The binder covers a mostly helical face of 6,7-dimethyl-8-ribityllumazine synthase, where exposed strands and loops lie between helices and greasy side chains mix with charged ones. It is a minibinder of 81 residues, with its first helix lying across this surface.

Target sequence: MATERIGIVATRFHPEIMDPMLEEALAKAKELGVTVTKVCRVPGSFDLPLLAQQLLRREDVDGVVTLGALVTGETDHDQLIAYAAAEALTRLSLEYKKPVTLGITGPQQTYEQAVARIPRAGEIVESCVHMIRELRDL

Starting binder: SDEEEEENYAFLLILFHSLAQFIKFQEDLDLTLDELDEAAEKVIEKYLAEGKSPADVLESMRSPEGFEEIFEDIEEVVRAT

Predicted complex (target, then binder):
Amino acid sequence: MATERIGIVATRFHPEIMDPMLEEALAKAKELGVTVTKVCRVPGSFDLPLLAQQLLRREDVDGVVTLGALVTGETDHDQLIAYAAAEALTRLSLEYKKPVTLGITGPQQTYEQAVARIPRAGEIVESCVHMIRELRDL
Amino acid sequence: SDEEEEENYAFLLILFHSLAQFIKFQEDLDLTLDELDEAAEKVIEKYLAEGKSPADVLESMRSPEGFEEIFEDIEEVVRAT
């Protein structure tokens, strides 16, 4: 069993997209033998930093995976939300000195594209584990 | 110290990798983990060549202006890959 321990925070909005995305992330973590210490849910993508911070505070979490989806036509501010989330999560990663991966799909994607992109959750987990290992190799 | 500088470089690598991954998804690009690291390293090395230390670059990310500059530089490299 690998020694990496991750937290996952996933949005609730669009459960027909986000529930399978979370399942893909959990499946990838199992494939890699990585422990998922805790899974948290938040309403939407701009809410991700709130619970990502709580996971980063944990001594038993080495990195955090964030998952979200922004589908065209839902808000006039999707690009602003995506950028604000990326900046906030990056600052948290710097503050806690732990990897935070940015698994927000969209903006400017159709519902069909969002469904097609569900498997990207696995890539986000791979990135998180990759970065945890890089820090340990120092 | 040399240890602190190595730790700061490693933090830059993981932060820039994470931003490169985000941009890859936004742009629907097909980059491997190694290609993301290479993109991150290229941007880091640009700043070091300008005379900034890894600590200087990390500190610049704390301001909105510094974060925006870094994000745009990563975006440029990722799009060129």
């Amino acid at each position: 069993m690998a020694t990496e321990r991750i937290g996952i925070v996933a949005t609730r909005f669009h459960p027909e997209i986000m529930d399978p995305m979370l399942e893909e992330a959990l499946a990838k973590a199992k494939e890699l033998g990585v422990t998922v210490t805790k899974v948290c849910r938040v309403p939407g993508s701009f809410d991700l930093p709130l619970l990502a911070q709580q996971l980063l505070r944990r001594e038993d979490v080495d990195g955090v995976v964030t998952l979200g989806a922004l589908v065209t036509g839902e808000t006039d501010h999707d690009q602003l939300i995506a950028y604000a989330a990326a900046e906030a999560l990056t600052r948290l990663s710097l503050e806690y000195k732990k990897p935070v991966t940015l698994g927000i799909t969209g903006p400017q994607q159709t519902y069909e594209q969002a469904v097609a992109r569900i498997p990207r959750a696995g890539e986000i987990v791979e990135s998180c584990v990759h970065m945890i290992r890089e820090l340990r190799d120092l | 110290s040399d240890e602190e500088e190595e730790e700061n470089y490693a933090f830059l690598l993981i932060l820039f990798h994470s931003l490169a991954q985000f941009i890859k998804f936004q742009e629907d690009l097909d980059l491997t983990l190694d290609e993301l690291d290479e993109a991150a390293e290229k941007v880091i090395e640009k700043y070091l060549a300008e005379g900034k230390s890894p600590a200087d670059v990390l500190e610049s990310m704390r301001s909105p202006e510094g974060f925006e500059e870094i994000f745009e530089d990563i975006e440029e490299v990722v799009r060129a890959t």

All structures and outcomes here are computed, so any statement about binding is a prediction from a model, not a measurement. Each round mutates the working design, the best binder so far, and is compared with it. Residues numbered up to 81 below are the binder's, and those from 82 onward are the target's.

What does F11L do? The binder's F11, in the first helix, rests against K97 in a target loop.

Prediction: The modelled interaction gets much stronger, and F11L enters the working design. Leucine keeps K97 and also reaches L94, while the binder's S63 gains a hydrogen bond to the backbone of R91. A smaller aliphatic side chain probably fits this spot more easily than a rigid ring.

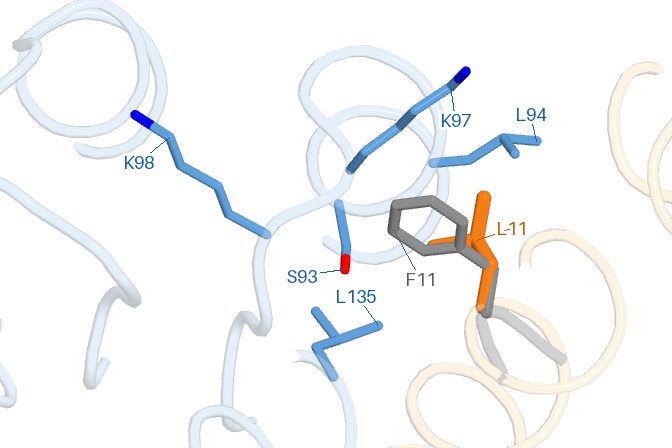
F11L near target L94 and K97, with the old side chain in gray, the new one in orange and target residues in blue. The close-ups each come from a single predicted structure, whose polar contacts are dashed; the description keeps to bonds found in a majority of the models.

How do L11Y and Q26N fare together? L11 touches the target's L94 and K97, and Q26, at the far end of the same helix, hydrogen-bonds to the backbone of I104 and G106.

Prediction: The modelled interaction becomes much weaker. Y11 trades L94 for L135, and the S63 bond disappears. N26 keeps the backbone bonds and lies against T105 and G106. Putting a ring back at position 11 may be costly, though this pair cannot separate the effects.

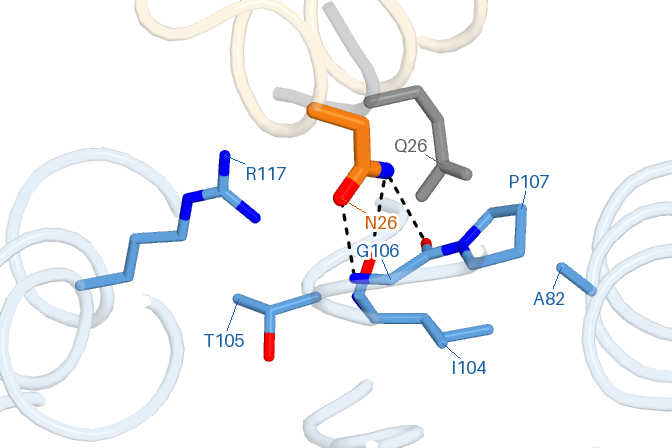
Q26N beside target I104, T105 and G106.

What about F67R with E68Y, in the fourth helix? F67 covers the target's Y83, E87 and T90, while E68 only grazes Y83.

Prediction: This pair leaves the modelled interaction far weaker. R67 forms a salt bridge with E87, but leaves Y83 and T90 and sits near the positive R91. Y68 finds no lasting partner. The salt bridge may be poor compensation for a lost ring and a nearby like charge.

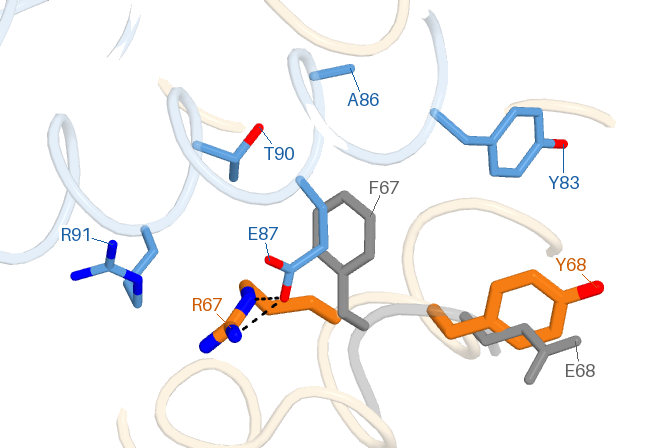
F67R and E68Y facing target Y83, E87, T90 and R91.

What follows from L15M and L19I in the first helix? L15 sits against the target's S93 and L94, and L19 is only just within reach of T90 and L102.

Prediction: The modelled interaction gets weaker. M15 exchanges S93 for T90, I19 stays peripheral, and both the L11 contact with L94 and the S63 bond are lost. Shape may matter here, since all these side chains are hydrophobic.

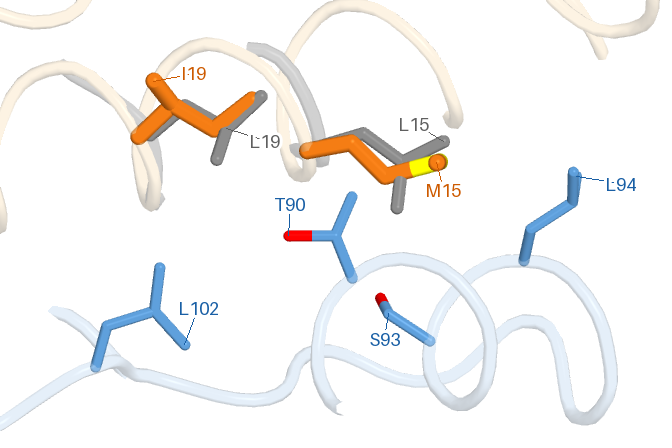
L15M and L19I near target T90, S93, L94 and L102.

How does the binder respond to E7H, F22L, L58N and S63N? E7 skims the target's L138, F22 touches A82, A86 and L102, L58 meets L94, and S63 bonds to the R91 backbone.

Prediction: A much weaker modelled interaction results. H7 reaches K97 and N58 stays by L94, but L22 keeps only L102 and N63 loses the backbone bond. Reduced hydrophobic coverage is a plausible cause, though no single mutation can be blamed.

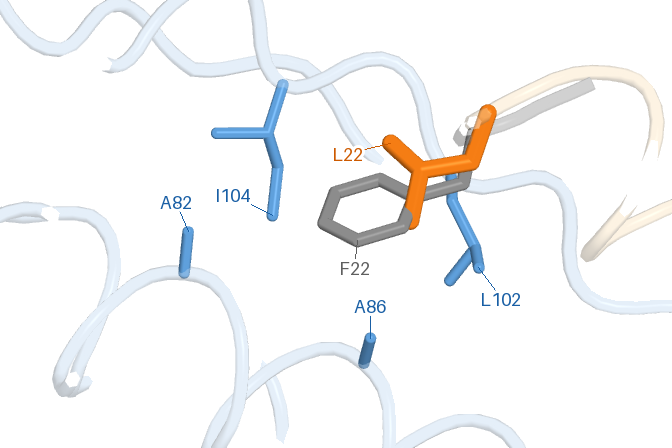
F22L beside target A82, A86, L102 and I104.

What does Q26N do alone? In the working design, Q26 hydrogen-bonds to the target backbone at I104 and G106.

Prediction: The modelled interaction weakens. N26 retains those bonds and nestles against T105 and G106, while the binder's F25 gains I104 and T105 but loses E123. These contacts do not explain the decline. It is milder than in round 2, suggesting that L11Y added its own cost there.

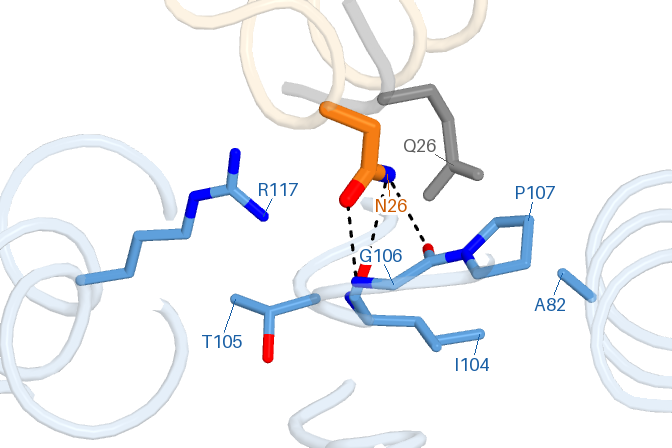
Q26N with target I104, T105, G106 and R117.

And H17T together with Q26V? H17 hydrogen-bonds to the target's S127 and leans on M131, while Q26 holds the backbone of I104 and G106.

Prediction: The modelled interaction gets much weaker. T17 keeps M131 but loses the bond to S127. Valine, whose side chain cannot hydrogen-bond, touches P107 instead of its former partners. Removing polar anchors at both sites is the likely problem.

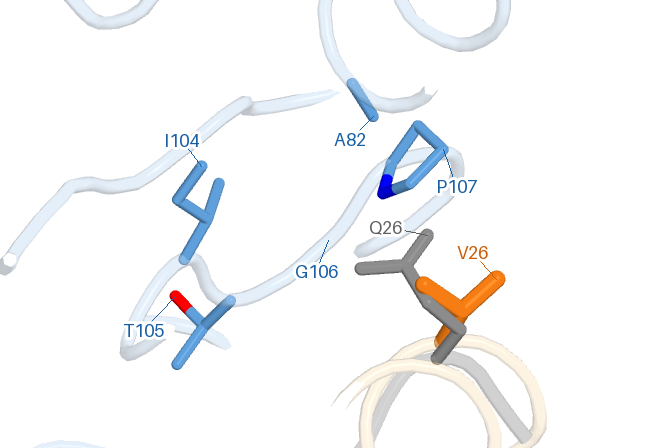
Q26V near target I104, G106 and P107.

What happens when L13K and K24A move a lysine along the first helix? L13 hardly reaches the target's E134, and K24 forms a salt bridge with E123.

Prediction: The modelled interaction gets stronger, and both mutations are carried forward. K13 forms a salt bridge with E134, while A24 has no stable contact. The binder's S18 also gains L102, and L33 gains E126. Lysine may help by offsetting the binder's acidic D37, which lies close to E134, but neither mutation is tested alone.

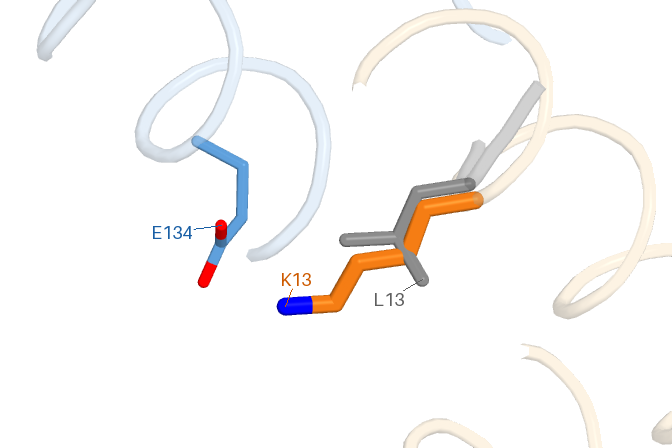
L13K beside target E134.

What comes of combining F25I, Q26N, M61L and E68A? F25 lies against the target's R120, E123 and I124, and Q26 now bonds only to the G106 backbone. M61, in the third helix, bonds to the R91 backbone, and E68 brushes Y83.

Prediction: Together they make the modelled interaction stronger, and all four join the working design. I25 keeps R120 and I124. N26 bonds to the backbone of I104 and G106, touches T105, and bonds to R117 through its own backbone. L61 and A68 keep their predecessors' contacts. Since Q26N was unfavorable alone, either its new surroundings suit it or the other mutations outweigh its cost.

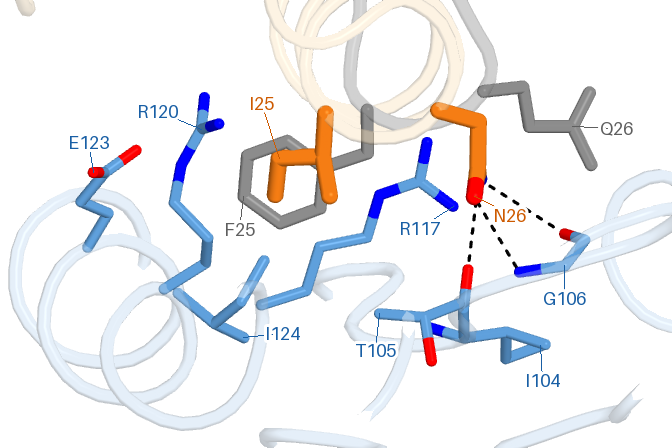
F25I and Q26N among target I104, T105, G106, R117, R120 and I124.

How does L29A play out? L29, in the loop after the first helix, hydrogen-bonds through its backbone to the target's R120.

Prediction: The modelled interaction is essentially unchanged, so the working design keeps leucine. A29 makes the same bond, presumably because a main-chain contact asks little of the side chain.

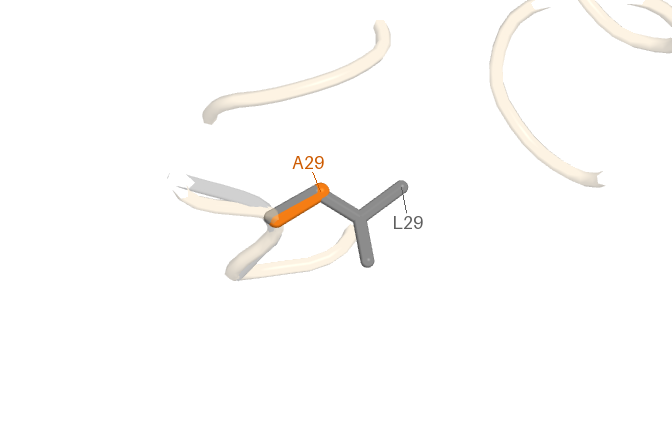
L29A, with no target residue close enough to be drawn.

What is the effect of F71M? F71, in the fourth helix, rests on the target's Y83.

Prediction: The modelled interaction holds about steady, and the mutation is not kept. M71 still touches Y83, and the binder's E75 gains a hydrogen bond to it, while F67 loses Y83 and S63 loses R91. A ring appears to be optional at position 71.

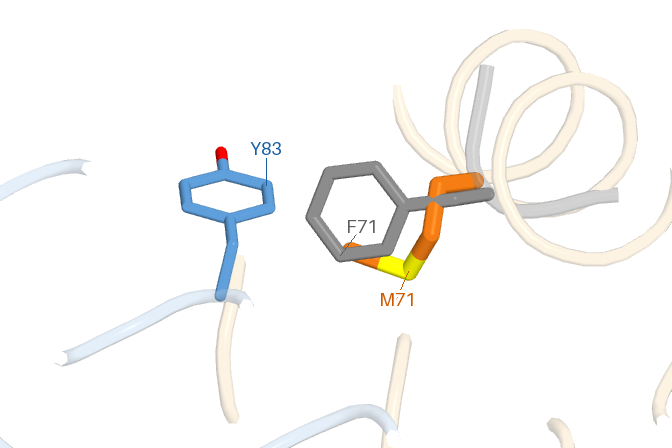
F71M next to target Y83.

What if F22A and F67M are made together? F22 now contacts the target's A86, L102 and I104, and F67 spans Y83, E87 and T90.

Prediction: The modelled interaction comes out weaker. A22 retains only L102, and M67 keeps E87 and T90 but leaves Y83. Alanine probably leaves a hydrophobic patch underfilled, although losing either ring could contribute.

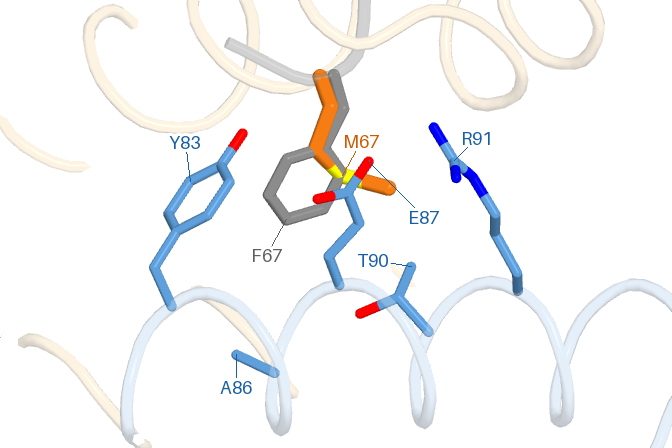
F67M facing target Y83, E87 and T90.

Where do I14Q, L61Y, S63D and F67H lead? I14 sits among the target's P99, M131 and L135. L61 and S63 bond to the R91 backbone, and F67 lies over Y83, E87 and T90.

Prediction: They give a weaker modelled interaction. Q14 hydrogen-bonds to S93 but abandons P99 and L135. Y61 bonds to T90 and touches L94, D63 has no consistent partner, and H67 keeps only E87. The new hydrogen bonds may not repay the hydrophobic contact given up.

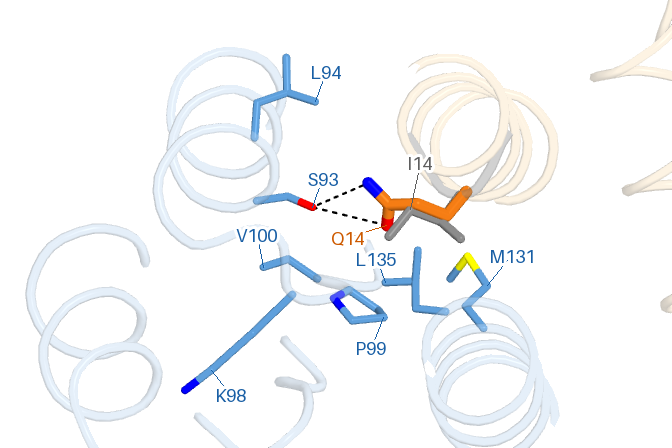
I14Q among target S93, P99, M131 and L135.

How about L11I with A68L? L11 touches the target's L94 and K97, while A68 is at the fringe of Y83.

Prediction: There is little change in the modelled interaction, and neither is adopted. I11 keeps K97 but loses L94, and L68 settles against Y83. The effects might cancel, or position 11 may simply accept either aliphatic shape.

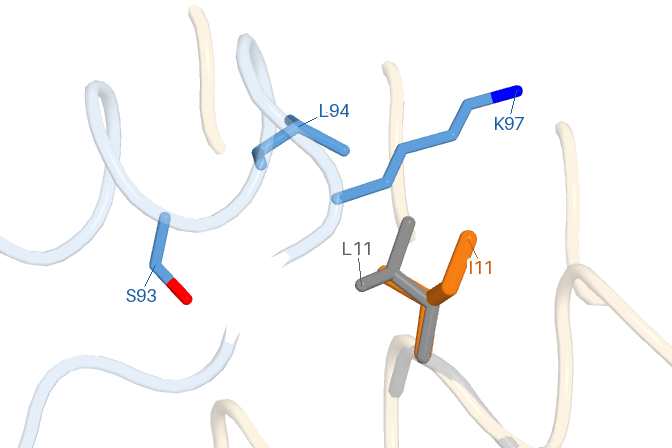
L11I near target S93, L94 and K97.

What does F71L bring? The target partner of F71 is again Y83.

Prediction: The modelled interaction stays about the same, and F71 remains. Leucine keeps Y83. The binder's F22 picks up Y83 as F67 loses it, L61 gains T90, and the S63 bond goes. As with methionine, a sizeable hydrophobic side chain seems sufficient.

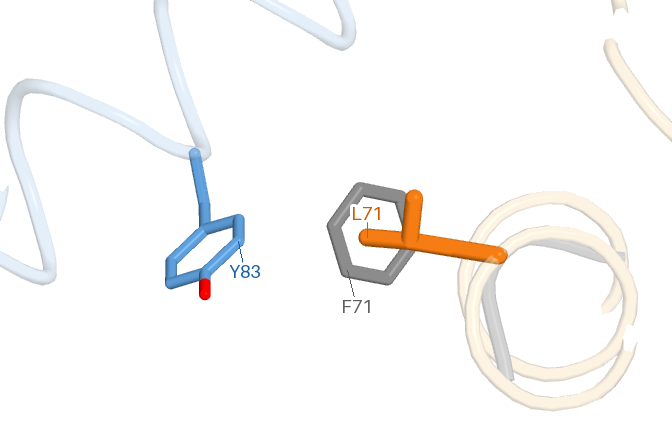
F71L next to target Y83.

What happens with F22E, L33V, L58A and A68E? F22 covers the target's A86, L102 and I104. L33, in the second helix, touches E126, S127 and H130, while L58 meets L94 and A68 skims Y83.

Prediction: The modelled interaction gets weaker. E22 hydrogen-bonds to the I104 backbone but loses A86. V33 loses S127, A58 scarcely reaches L94, and E68 stays marginal. The bonds from L61 and S63 to R91 also vanish. Placing a charge on a greasy patch while trimming hydrophobic side chains probably accounts for the loss.

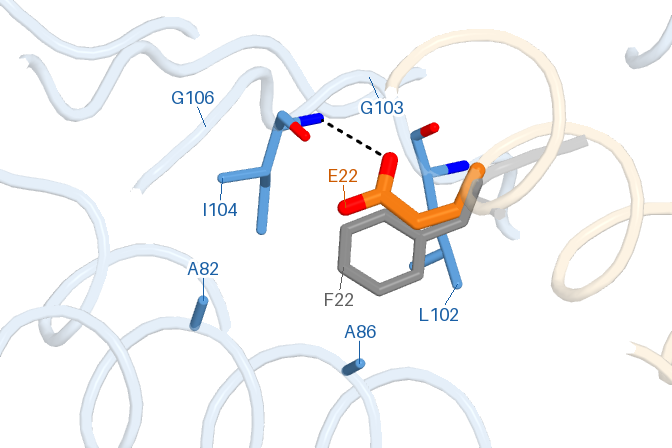
F22E beside target A86, L102 and I104.

How do D30E and F67Y compare with the working design? The loop residue D30 forms a salt bridge with the target's R120 but sits near the negative E123. F67 contacts Y83, E87 and T90.

Prediction: The modelled interaction hardly shifts, so both are set aside. E30 gives up the salt bridge and the repulsion alike, which may balance out. Y67 keeps E87 and T90, and F22 takes over contact with Y83. Tyrosine appears to be a workable substitute.

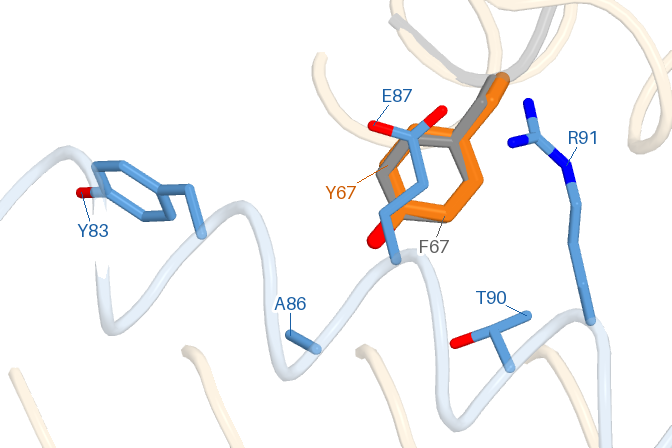
F67Y facing target Y83, E87 and T90.

What do E7Q and L19F do? Both old residues make only glancing contact, E7 with the target's K97 and L138, and L19 with T90 and L102.

Prediction: The modelled interaction turns weaker. Q7 now rests on L138, and F19 on T90 and L102. However, L11 loses L94, L15 loses S93, and S18 loses its hydrogen bond to the V100 backbone. The bulky ring may push the first helix out of position, though E7Q could also play a part.

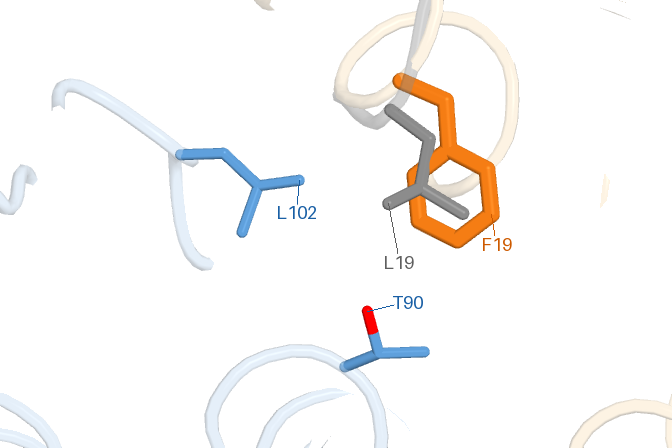
L19F near target T90 and L102.

What results from K13W with F67Y? K13 forms a salt bridge with the target's E134, and F67 sits on Y83, E87 and T90.

Prediction: The modelled interaction is about level, and the working design stands. W13 spreads over H130, M131 and E134, and the binder's D37 is no longer close to E134. Y67 touches E87 and T90 and hydrogen-bonds to the E87 backbone. Broad contact from tryptophan may stand in for the salt bridge.

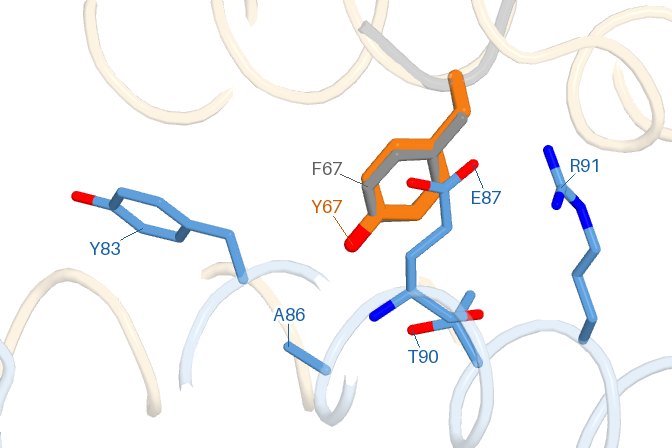
F67Y with target Y83, A86, E87, T90 and R91.

The best design overall is the one from round 9, carrying F11L, L13K, K24A, F25I, Q26N, M61L and E68A. Its modelled interaction is much stronger than that of the starting binder, and its interface is predicted with confidence.

Final binder: SDEEEEENYALLKILFHSLAQFIAINEDLDLTLDELDEAAEKVIEKYLAEGKSPADVLESLRSPEGFAEIFEDIEEVVRAT

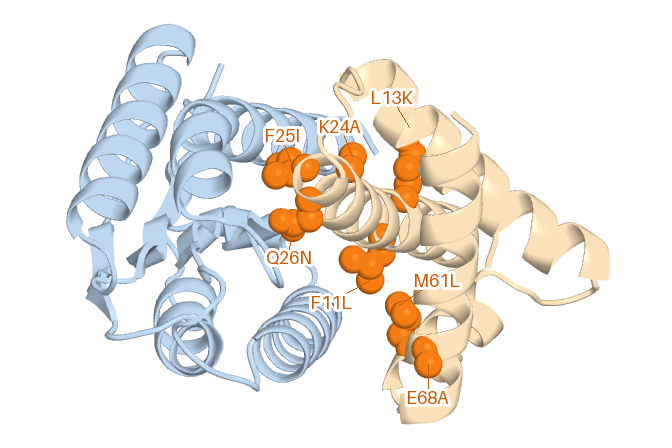
The final complex, with the target in pale blue, the binder in pale orange and side chains that differ from the start as orange spheres.

For this target, the predictions favor a first helix that mixes well-fitted hydrophobic side chains with polar anchors. The clearest preference is for leucine over phenylalanine at binder position 11, beside the target's L94 and K97. Most other evidence comes from combined mutations and is less certain. It supports I14 against P99, M131 and L135, L15 against S93 and L94, and F22 over A86, L102 and I104.

The favored polar contacts are H17 and Q21 with the target's S127, S18 with the V100 backbone, and an amide at position 26 with the backbone of I104 and G106. Asparagine appears there in the best design alongside I25, but is unfavorable as a lone change. Facing E134, position 13 accepts lysine or tryptophan.

Beyond the first helix, the predictions favor keeping L33 against the target's E126, S127 and H130, L58 against L94, and phenylalanine or tyrosine at position 67 over E87 and T90. Position 71 accepts several large hydrophobic side chains, and position 29 tolerates alanine. The predictions argue against rings at positions 11 and 19, a small or charged residue at 22, valine at 26 and arginine at 67, and against trading hydrophobic coverage for an extra hydrogen bond or salt bridge.